Nanobody variants against the Calx-beta domain of adhesion G-protein coupled receptor V1

The target was the Calx-beta domain of human adhesion G-protein coupled receptor V1.

Target sequence: VTVVIPQNDSPFGVFGFEEKTVMIDESLSSDDPDSYVTLTVVRSPGGKGTVRLEWTIDEKAKHNLSPLNGTLHFDETESQKTIVLHTLQDTVLEEDRRFTIQLI

Starting nanobody, numbered sequentially rather than by an antibody scheme: QVQLVESGGGLVQAGGSLRLSCAASGFTSSIITMAWFRRAPGKEREFVAAIVAIDDVTFYTDSVKGRFTISRDHAKNTVSLQMNSLRPEDTAVYYCAATPTNYLRSRYFAYWGQGTRVTVSA

Here is the predicted structure of the unmutated complex.
């Protein structure tokens, strides 16, 4: 599973993902399950204010990733926040899939 | 060189509580996530809980949600796992681990402790 991450802007600073692309290999009946991946949202230097951001992933990912949306809260002093995604175990091996995560 | 040392394992009755601790030394700023894994007899190593270094975001495998709490002591550079309402199926060797990556598969964890044994009796 590959998540494509475009950059986005806000009036309280420039917000974007530290990662451009994150590749998540599915377990192939191995004893090494990959259940989680982290993404980092960063606020540009000089950005100020308490901000609430929303993020979404294309609903086509509902069988591969969870959750598909959430909220991040930045306080006046916070410049980085983490999104945690859970890869869902499925019963069928499939070709690589690509999904985009967006900040709103 | 990063070193992780677990402590706090032992024998406890079902329904009881235990607190594991992981002392970390030699860390570089590149570590993204610290986690606890466990290995029950005859089973594969499995993810238990993790805490992200930059903002202390925590997350847990489903079977321990509501019972286990991972936390950090930034001053002592330790990570703890408070285990409440323990069940016999929680019996395992518990390992502290750290990764400089965004991936939480055990193969991407570069640093591992030697493990501490937890036994939960019926």
């Amino acid at each position: 599973v590959t998540v494509v991450i475009p950059q986005n802007d806000s009036p309280f600073g420039v917000f974007g993902f530290e990662e451009k692309t994150v590749m998540i290999d599915e377990s192939l009946s191995s004893d090494d399950p990959d259940s989680y991946v982290t993404l980092t949202v960063v606020r540009s230097p000089g950005g100020k204010g308490t901000v609430r951001l929303e993020w979404t992933i294309d609903e086509k990912a509902k069988h591969n990733l969870s959750p598909l949306n959430g909220t991040l809260h930045f306080d006046e002093t916070e410049s980085q926040k983490t999104i945690v995604l859970h890869t869902l175990q499925d019963t069928v091996l499939e070709e690589d899939r690509r999904f985009t995560i967006q900040l709103i | 060189q990063v070193q992780l040392v677990e402590s706090g394992g032992g024998l406890v009755q079902a329904g009881g509580s235990l607190r594991l601790s992981c002392a970390a030394s030699g860390f570089t700023s590149s570590i993204i996530t610290m986690a606890w894994f466990r290995r029950a007899p005859g089973k594969e190593r499995e993810f238990v809980a993790a805490i992200v270094a930059i903002d202390d975001v925590t997350f847990y495998t489903d079977s321990v949600k509501g019972r286990f709490t991972i936390s950090r002591d930034h001053a002592k550079n330790t990570v703890s796992l408070q285990m409440n309402s323990l069940r016999p199926e929680d019996t395992a060797v518990y390992y502290c681990a750290a990764t400089p990556t965004n991936y939480l598969r055990s193969r991407y964890f570069a640093y591992w402790g030697q493990g501490t044994r937890v036994t939960v009796s019926a």

All structures and outcomes here were computed, and none was measured.

Ile32Tyr, in CDR1, made predicted binding weaker than that of the starting sequence. Ile32 had only grazed target Thr38, and the tyrosine variant could not be placed reliably on the target, leaving no contacts to explain the loss.

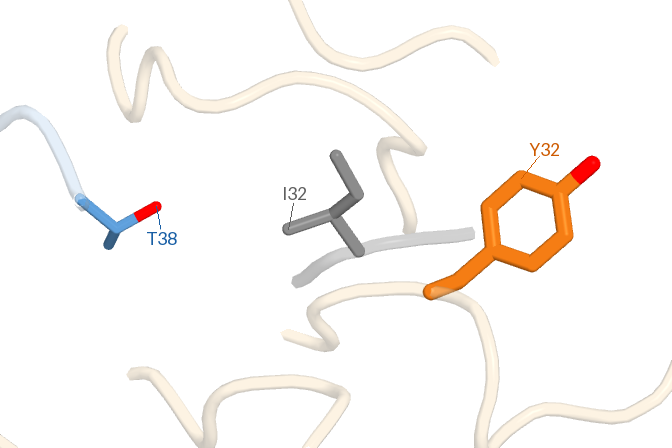
Ile32Tyr beside target Thr38, with the old side chain in gray, the new one in orange and the target in blue. Here and below, any dashes link polar atoms that lie close in one sampled model; only those that persist from model to model count as bonds in the text.

With Ile32Arg, computed binding went up. Arginine formed a salt bridge with target Glu19 and hydrogen bonds to target Thr38 and Thr40, although binder Asn102 lost some contact nearby. A long, positive side chain probably suited this acidic, polar patch better than isoleucine did. The variant became the parent sequence.

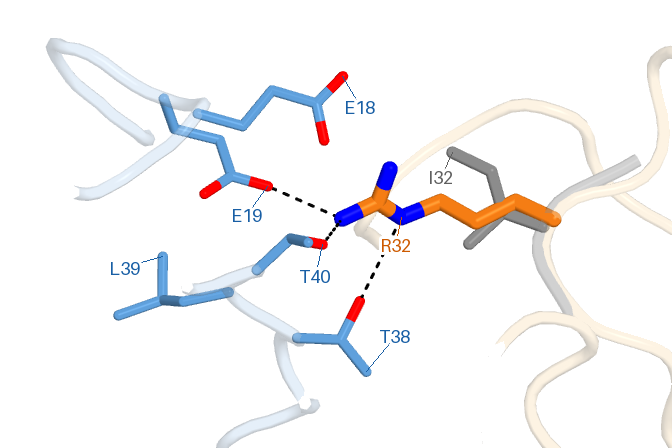
Ile32Arg with target Glu18, Glu19, Thr38 and Thr40.

Val52Thr, in CDR2, left predicted binding about the same and was not kept. Threonine, close to valine in shape, rested against target Thr82 as valine had. Binder Arg32 switched its salt bridge from target Glu19 to Glu18 and lost its hydrogen bonds to the target threonines.

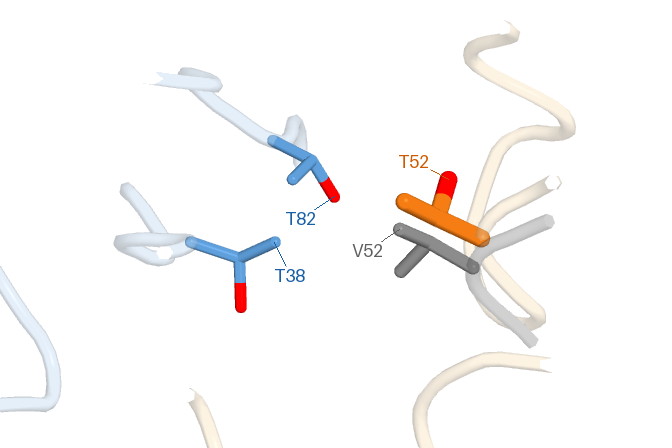
Val52Thr with target Thr38 and Thr82.

Tyr108Asn, in CDR3, came out slightly ahead in the prediction. Tyrosine had hydrogen-bonded to target Asp25, whereas asparagine made no lasting contact, so the local contacts did not explain the gain. It may have been indirect, since binder Arg32 added a salt bridge to target Glu18. Asn108 joined Arg32 in the parent sequence.

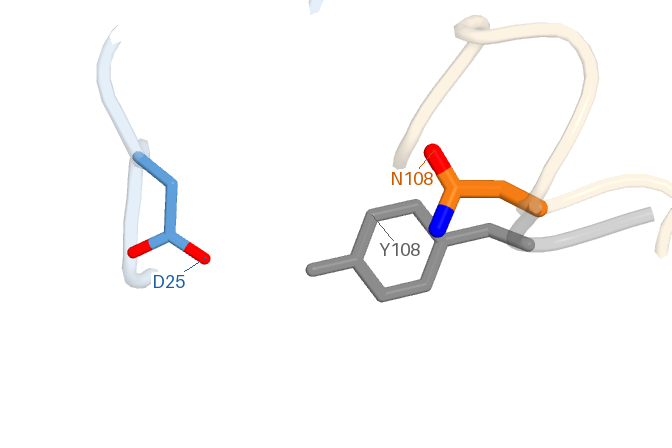
Tyr108Asn with target Asp25.

Arg32Tyr/Asn102Lys/Arg105Ile was predicted to bind far worse, and no dependable complex emerged. In the parent sequence, Arg32 had paired with target Glu18 and Glu19. In CDR3, Asn102 had hydrogen-bonded to target Glu19 and the Thr38 backbone, and Arg105 to the backbone of target Asp25. Tyr32 had already been unfavorable alone, but its share of this loss could not be separated.

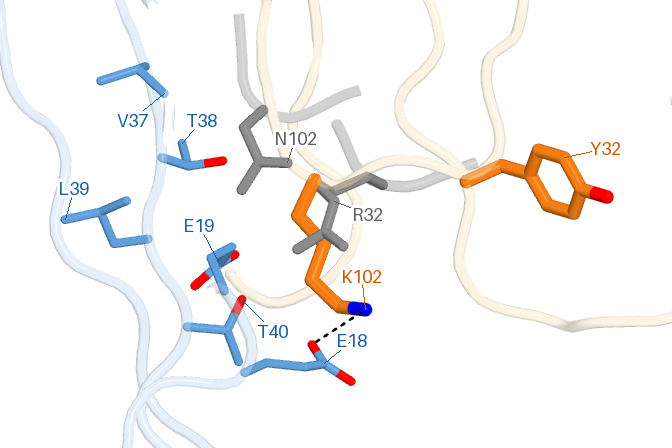
Asn102Lys and Arg32Tyr with target Glu18, Glu19, Thr38 and Thr40.

Tyr103Asn, in CDR3, came out level in the prediction and was not adopted. The ring had lain against target Val22, Met23 and Val37, with a hydrogen bond from the tyrosine to the Met23 backbone. Asparagine bonded to target Asp25 instead, which may have offset the lost nonpolar contact.

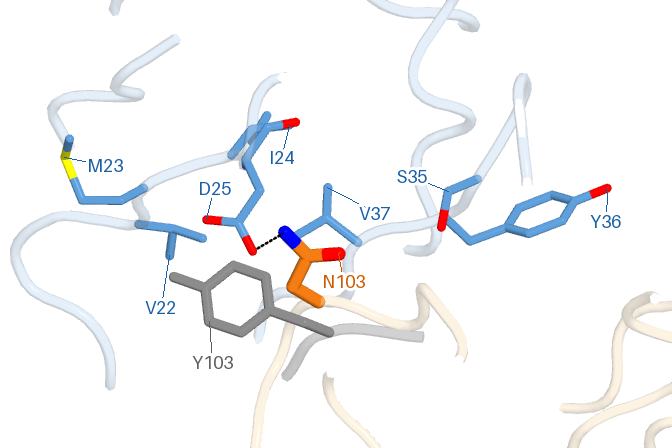
Tyr103Asn with target Val22, Met23, Asp25 and Val37.

Computed binding went down with Arg32Asn/Val57Glu/Ser106Gln. Asn32 only brushed target Thr38, and the salt bridges to target Glu18 and Glu19 were gone. Glu57 in CDR2 kept valine's contact with target Thr82, while Gln106 in CDR3 hydrogen-bonded to target Asp31 and Asp32. Losing the positive charge was a plausible cause, though this variant did not isolate it.

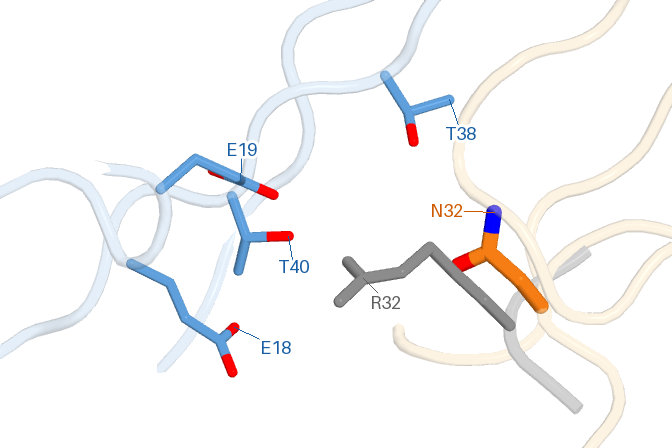
Arg32Asn with target Glu18, Glu19, Thr38 and Thr40.

Ser106Gln alone left computed binding essentially unchanged, and the parent sequence stood. Serine had scarcely reached target Asp32, and glutamine found no steady partner. This pointed to position 32 or 57 as the source of the preceding loss.

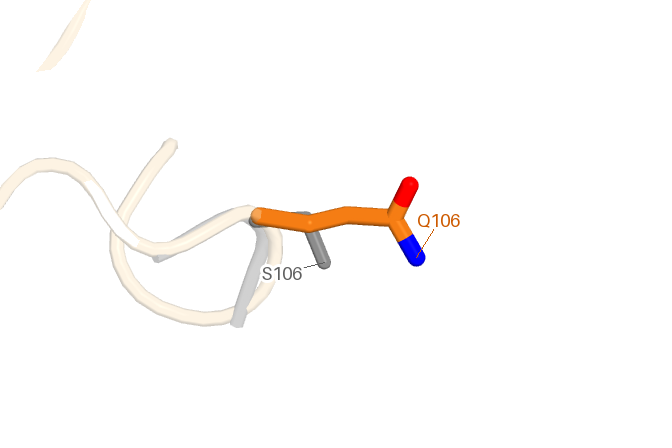
Ser106Gln, with no target residue near enough to draw.

Arg105Asn was predicted to bind about as well as the parent sequence and was not retained. Arginine had hydrogen-bonded to the backbone of target Asp25 and lain along Ser27, Asp32 and Ser35. The shorter asparagine touched target Leu28 and Asp32. Despite the acidic surroundings, a positive charge seemed dispensable here.

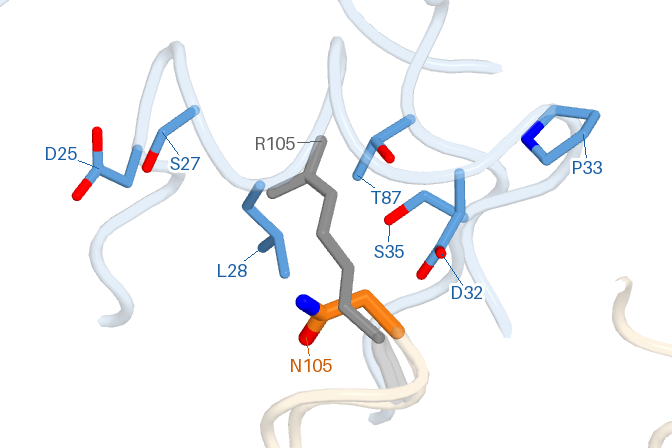
Arg105Asn with target Asp25, Ser27, Leu28, Asp32 and Ser35.

Tyr103Met made no appreciable difference to predicted binding, so tyrosine stayed. Methionine gave up target Val22 and Met23 but settled against Ile24 and Val37. A flexible nonpolar chain could apparently stand in for the ring on this hydrophobic patch.

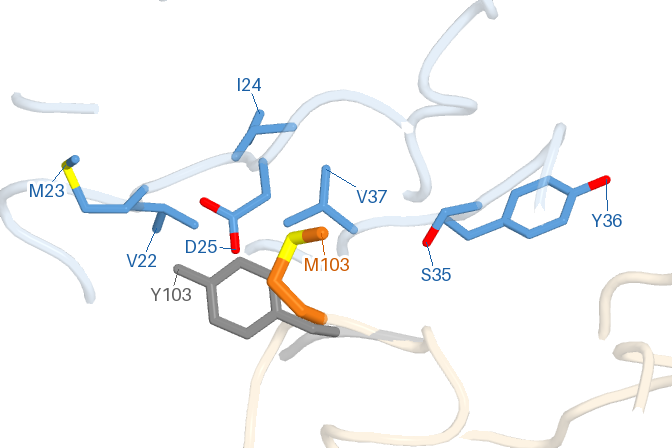
Tyr103Met with target Val22, Met23, Ile24 and Val37.

The Val52Leu variant was expected to be a far weaker binder. Valine had sat against target Thr82, and with leucine the nanobody had no well-defined position on the target. Since threonine had been tolerated, the likely problem was size, with too little room for a longer side chain.

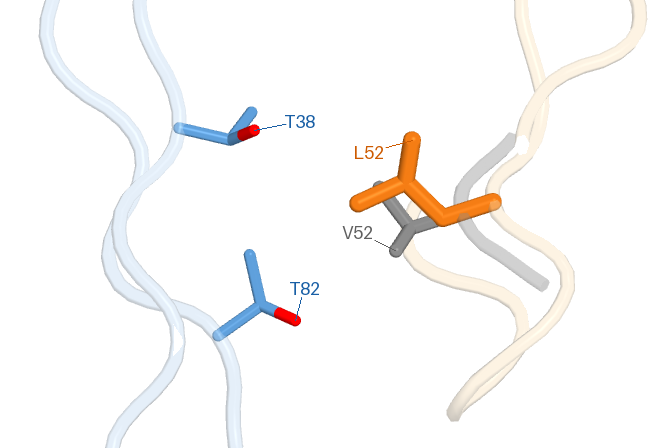
Val52Leu with target Thr38 and Thr82.

For Tyr103Leu/Leu104Asn/Arg105Asn, computed binding held roughly steady, and the parent sequence was kept. Leu103 still touched target Val37, and Asn105 target Asp32. Asn104 preserved leucine's contact and backbone-to-backbone hydrogen bond with target Tyr36, and also bonded to that backbone through its side chain. Main-chain pairing may explain why this stretch of CDR3 accepted such different residues.

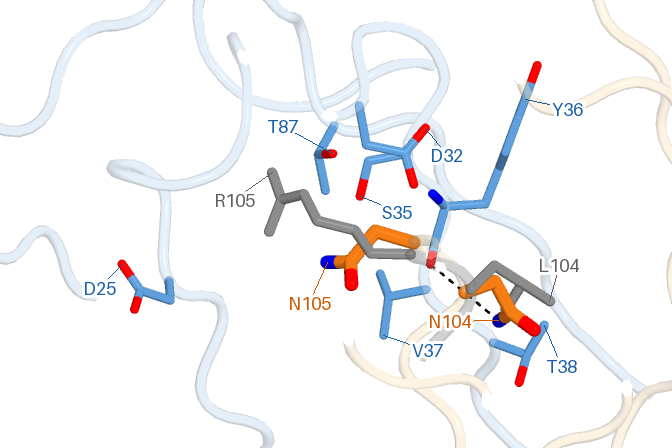
Arg105Asn and Leu104Asn with target Asp32, Ser35, Tyr36 and Val37.

Ile54Leu, in CDR2, came out behind in the prediction. Both isomers leaned on target Gln80, but elsewhere binder Phe59 lost touch with target Thr38, and binder Tyr60 lost its backbone hydrogen bond to target Tyr36. The altered branching may have disturbed the fit, although the same losses had appeared in neutral variants and were not a sufficient explanation.

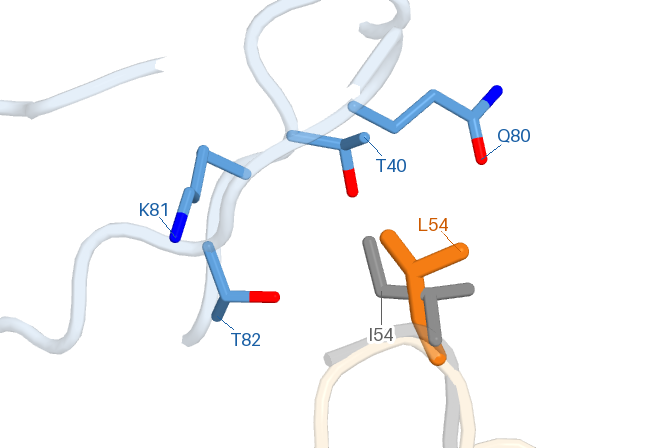
Ile54Leu with target Thr40, Gln80, Lys81 and Thr82.

The reversion Arg32Ile weakened predicted binding. The salt bridges to target Glu18 and Glu19 and the hydrogen bond to Thr40 gave way to a glancing contact with Thr38. This supported the inference that the patch favored a positive side chain, now also with binder Asn108 present.

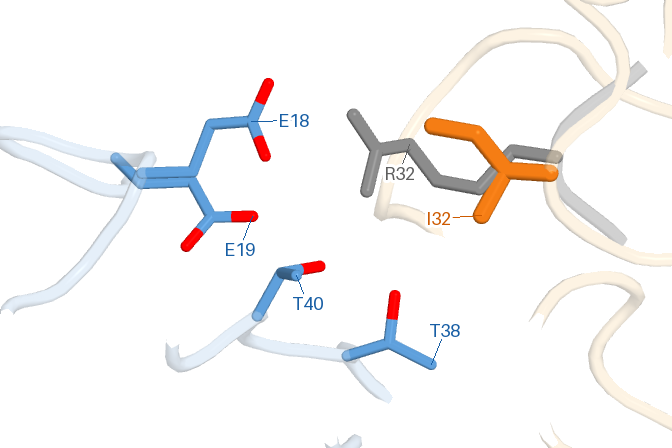
Arg32Ile with target Glu18, Glu19, Thr38 and Thr40.

Asn102Ser was on a par with the parent sequence in the prediction and was not carried forward. Serine reproduced the hydrogen bonds to target Glu19 and the Thr38 backbone, suggesting that a smaller polar residue could do the same job.

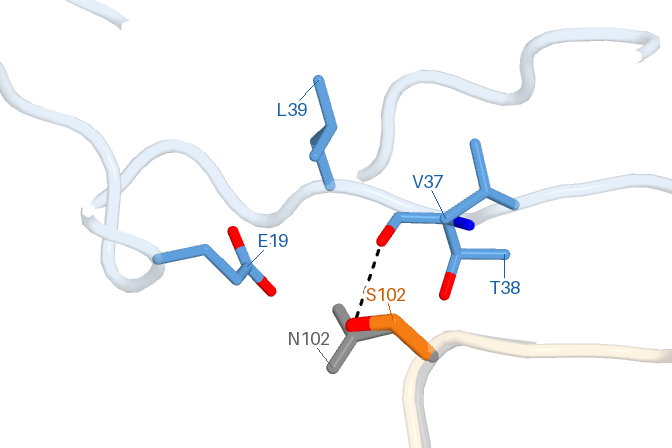
Asn102Ser with target Glu19 and Thr38.

Ile54Thr/Leu104Phe/Arg105Asn was predicted to bind worse. Thr54 traded contact with target Gln80 for a hydrogen bond to Thr82, Phe104 kept target Tyr36 and reached Thr38, and Asn105 lay against target Pro33 and Ser35. The nanobody also shifted on the target. Because Arg105Asn had been neutral alone, position 54 or 104 was the likelier cause.

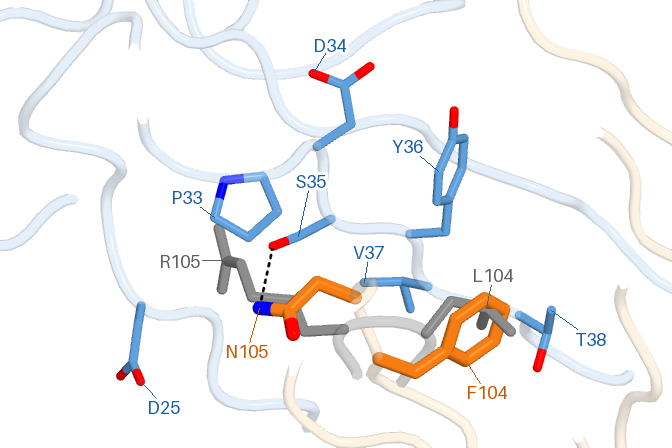
Arg105Asn and Leu104Phe with target Pro33, Ser35, Tyr36 and Thr38.

With Ile54Leu/Val57Tyr/Tyr103Leu, computed binding went down. Leu54 touched target Thr40 as well as Gln80, and Tyr57 covered target Val84 as well as Thr82, while Leu103 retained only target Val37. The broader CDR2 contact brought no net benefit. Ile54Leu, unfavorable by itself, could have accounted for the result.

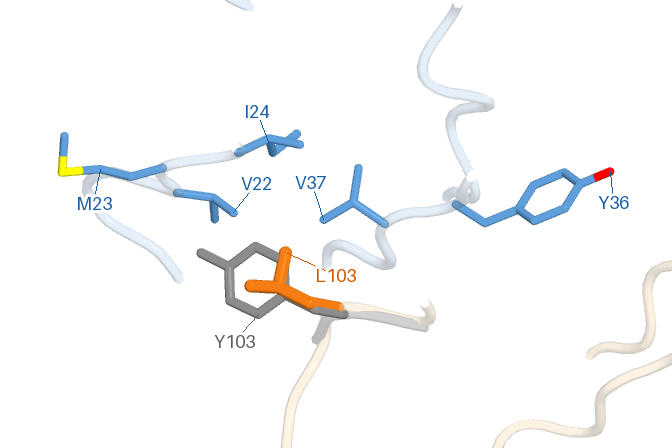
Tyr103Leu with target Val22, Met23 and Val37.

Arg32Lys/Ala53Leu/Ser106Glu gave stronger predicted binding and became the parent sequence. Lys32 kept a positive charge near target Glu18 and Glu19, but only skimmed them where arginine had formed salt bridges. Leu53 in CDR2, like alanine before it, had no persistent target contact, and Glu106 lacked even serine's faint touch on target Asp32. Binder Asn102 regained a hydrogen bond to target Thr38, and binder Arg105 moved its hydrogen bond from the backbone of target Asp25 to that of Pro33. These changes did not clearly explain the gain, and no single substitution could be credited.

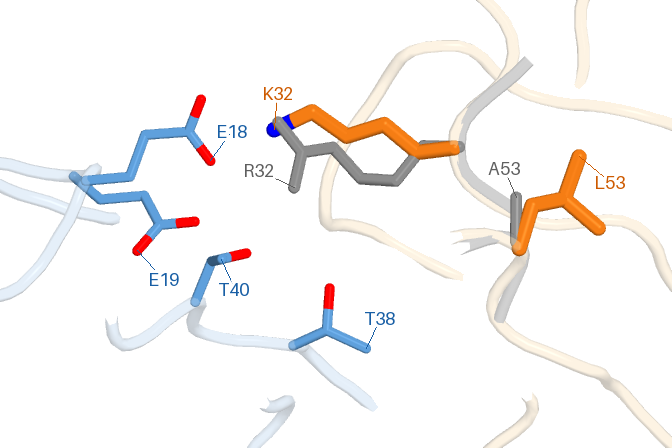
Arg32Lys and Ala53Leu with target Glu18, Glu19, Thr38 and Thr40.

Asp55Leu, in CDR2, came out far behind in the prediction. Aspartate had rested against target Lys81 and Thr82 and hydrogen-bonded to both the side chain and the backbone of Thr82. A leucine side chain cannot make such bonds, which was probably why no convincing bound arrangement was found.

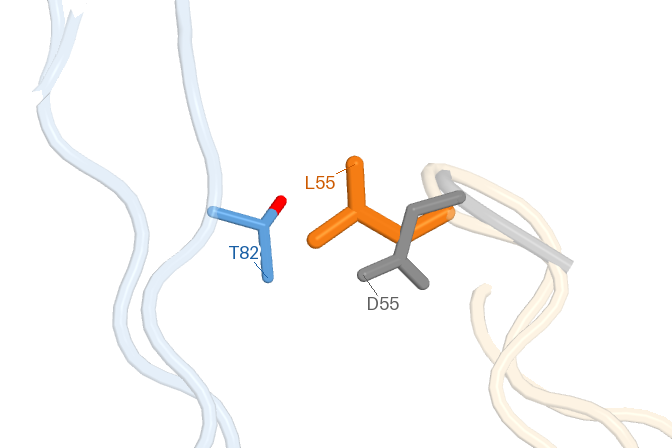
Asp55Leu with target Thr82, the old binder laid onto the new pose.

The best design overall carried Ile32Lys/Ala53Leu/Ser106Glu/Tyr108Asn relative to the start. It was expected to be a far stronger binder than the starting nanobody, and its interface was modelled with moderate confidence.

Final sequence: QVQLVESGGGLVQAGGSLRLSCAASGFTSSIKTMAWFRRAPGKEREFVAAIVLIDDVTFYTDSVKGRFTISRDHAKNTVSLQMNSLRPEDTAVYYCAATPTNYLRERNFAYWGQGTRVTVSA

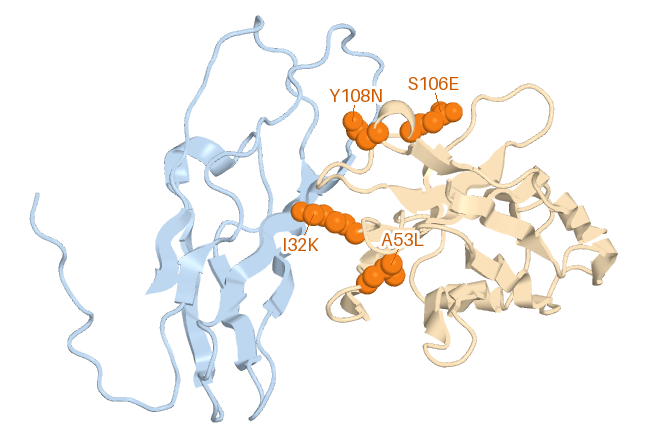
The final complex, with the target in pale blue, the binder in pale orange and side chains that differ from the start as orange spheres.

The predictions favored a binder whose CDR2 fitted closely against the target strand from Gln80 to Val84. That meant a compact valine or threonine at binder position 52, isoleucine at 54, and a hydrogen-bonding aspartate at 55 facing target Thr82. Binder Phe47, Val57, Phe59 and Tyr60 extended this surface across target Tyr36, Thr38, Thr82 and Val84, though none was tested alone. In CDR1, the predictions favored arginine or lysine at position 32, beside target Glu18 and Glu19.

CDR3 paired its backbone at positions 102 and 104 with target Thr38 and Tyr36, and its Arg107, never varied, formed salt bridges with target Asp25 and Asp32. This loop was more forgiving. A small polar residue served at 102, tyrosine, methionine or asparagine at 103, and arginine or asparagine at 105. Asn108 was slightly favored, while Glu106 and the CDR2 residue Leu53 were supported only together with Lys32. The substitutions to avoid, on these predictions, were isoleucine or tyrosine at 32, leucine at 54 and, above all, leucine at 52 or 55.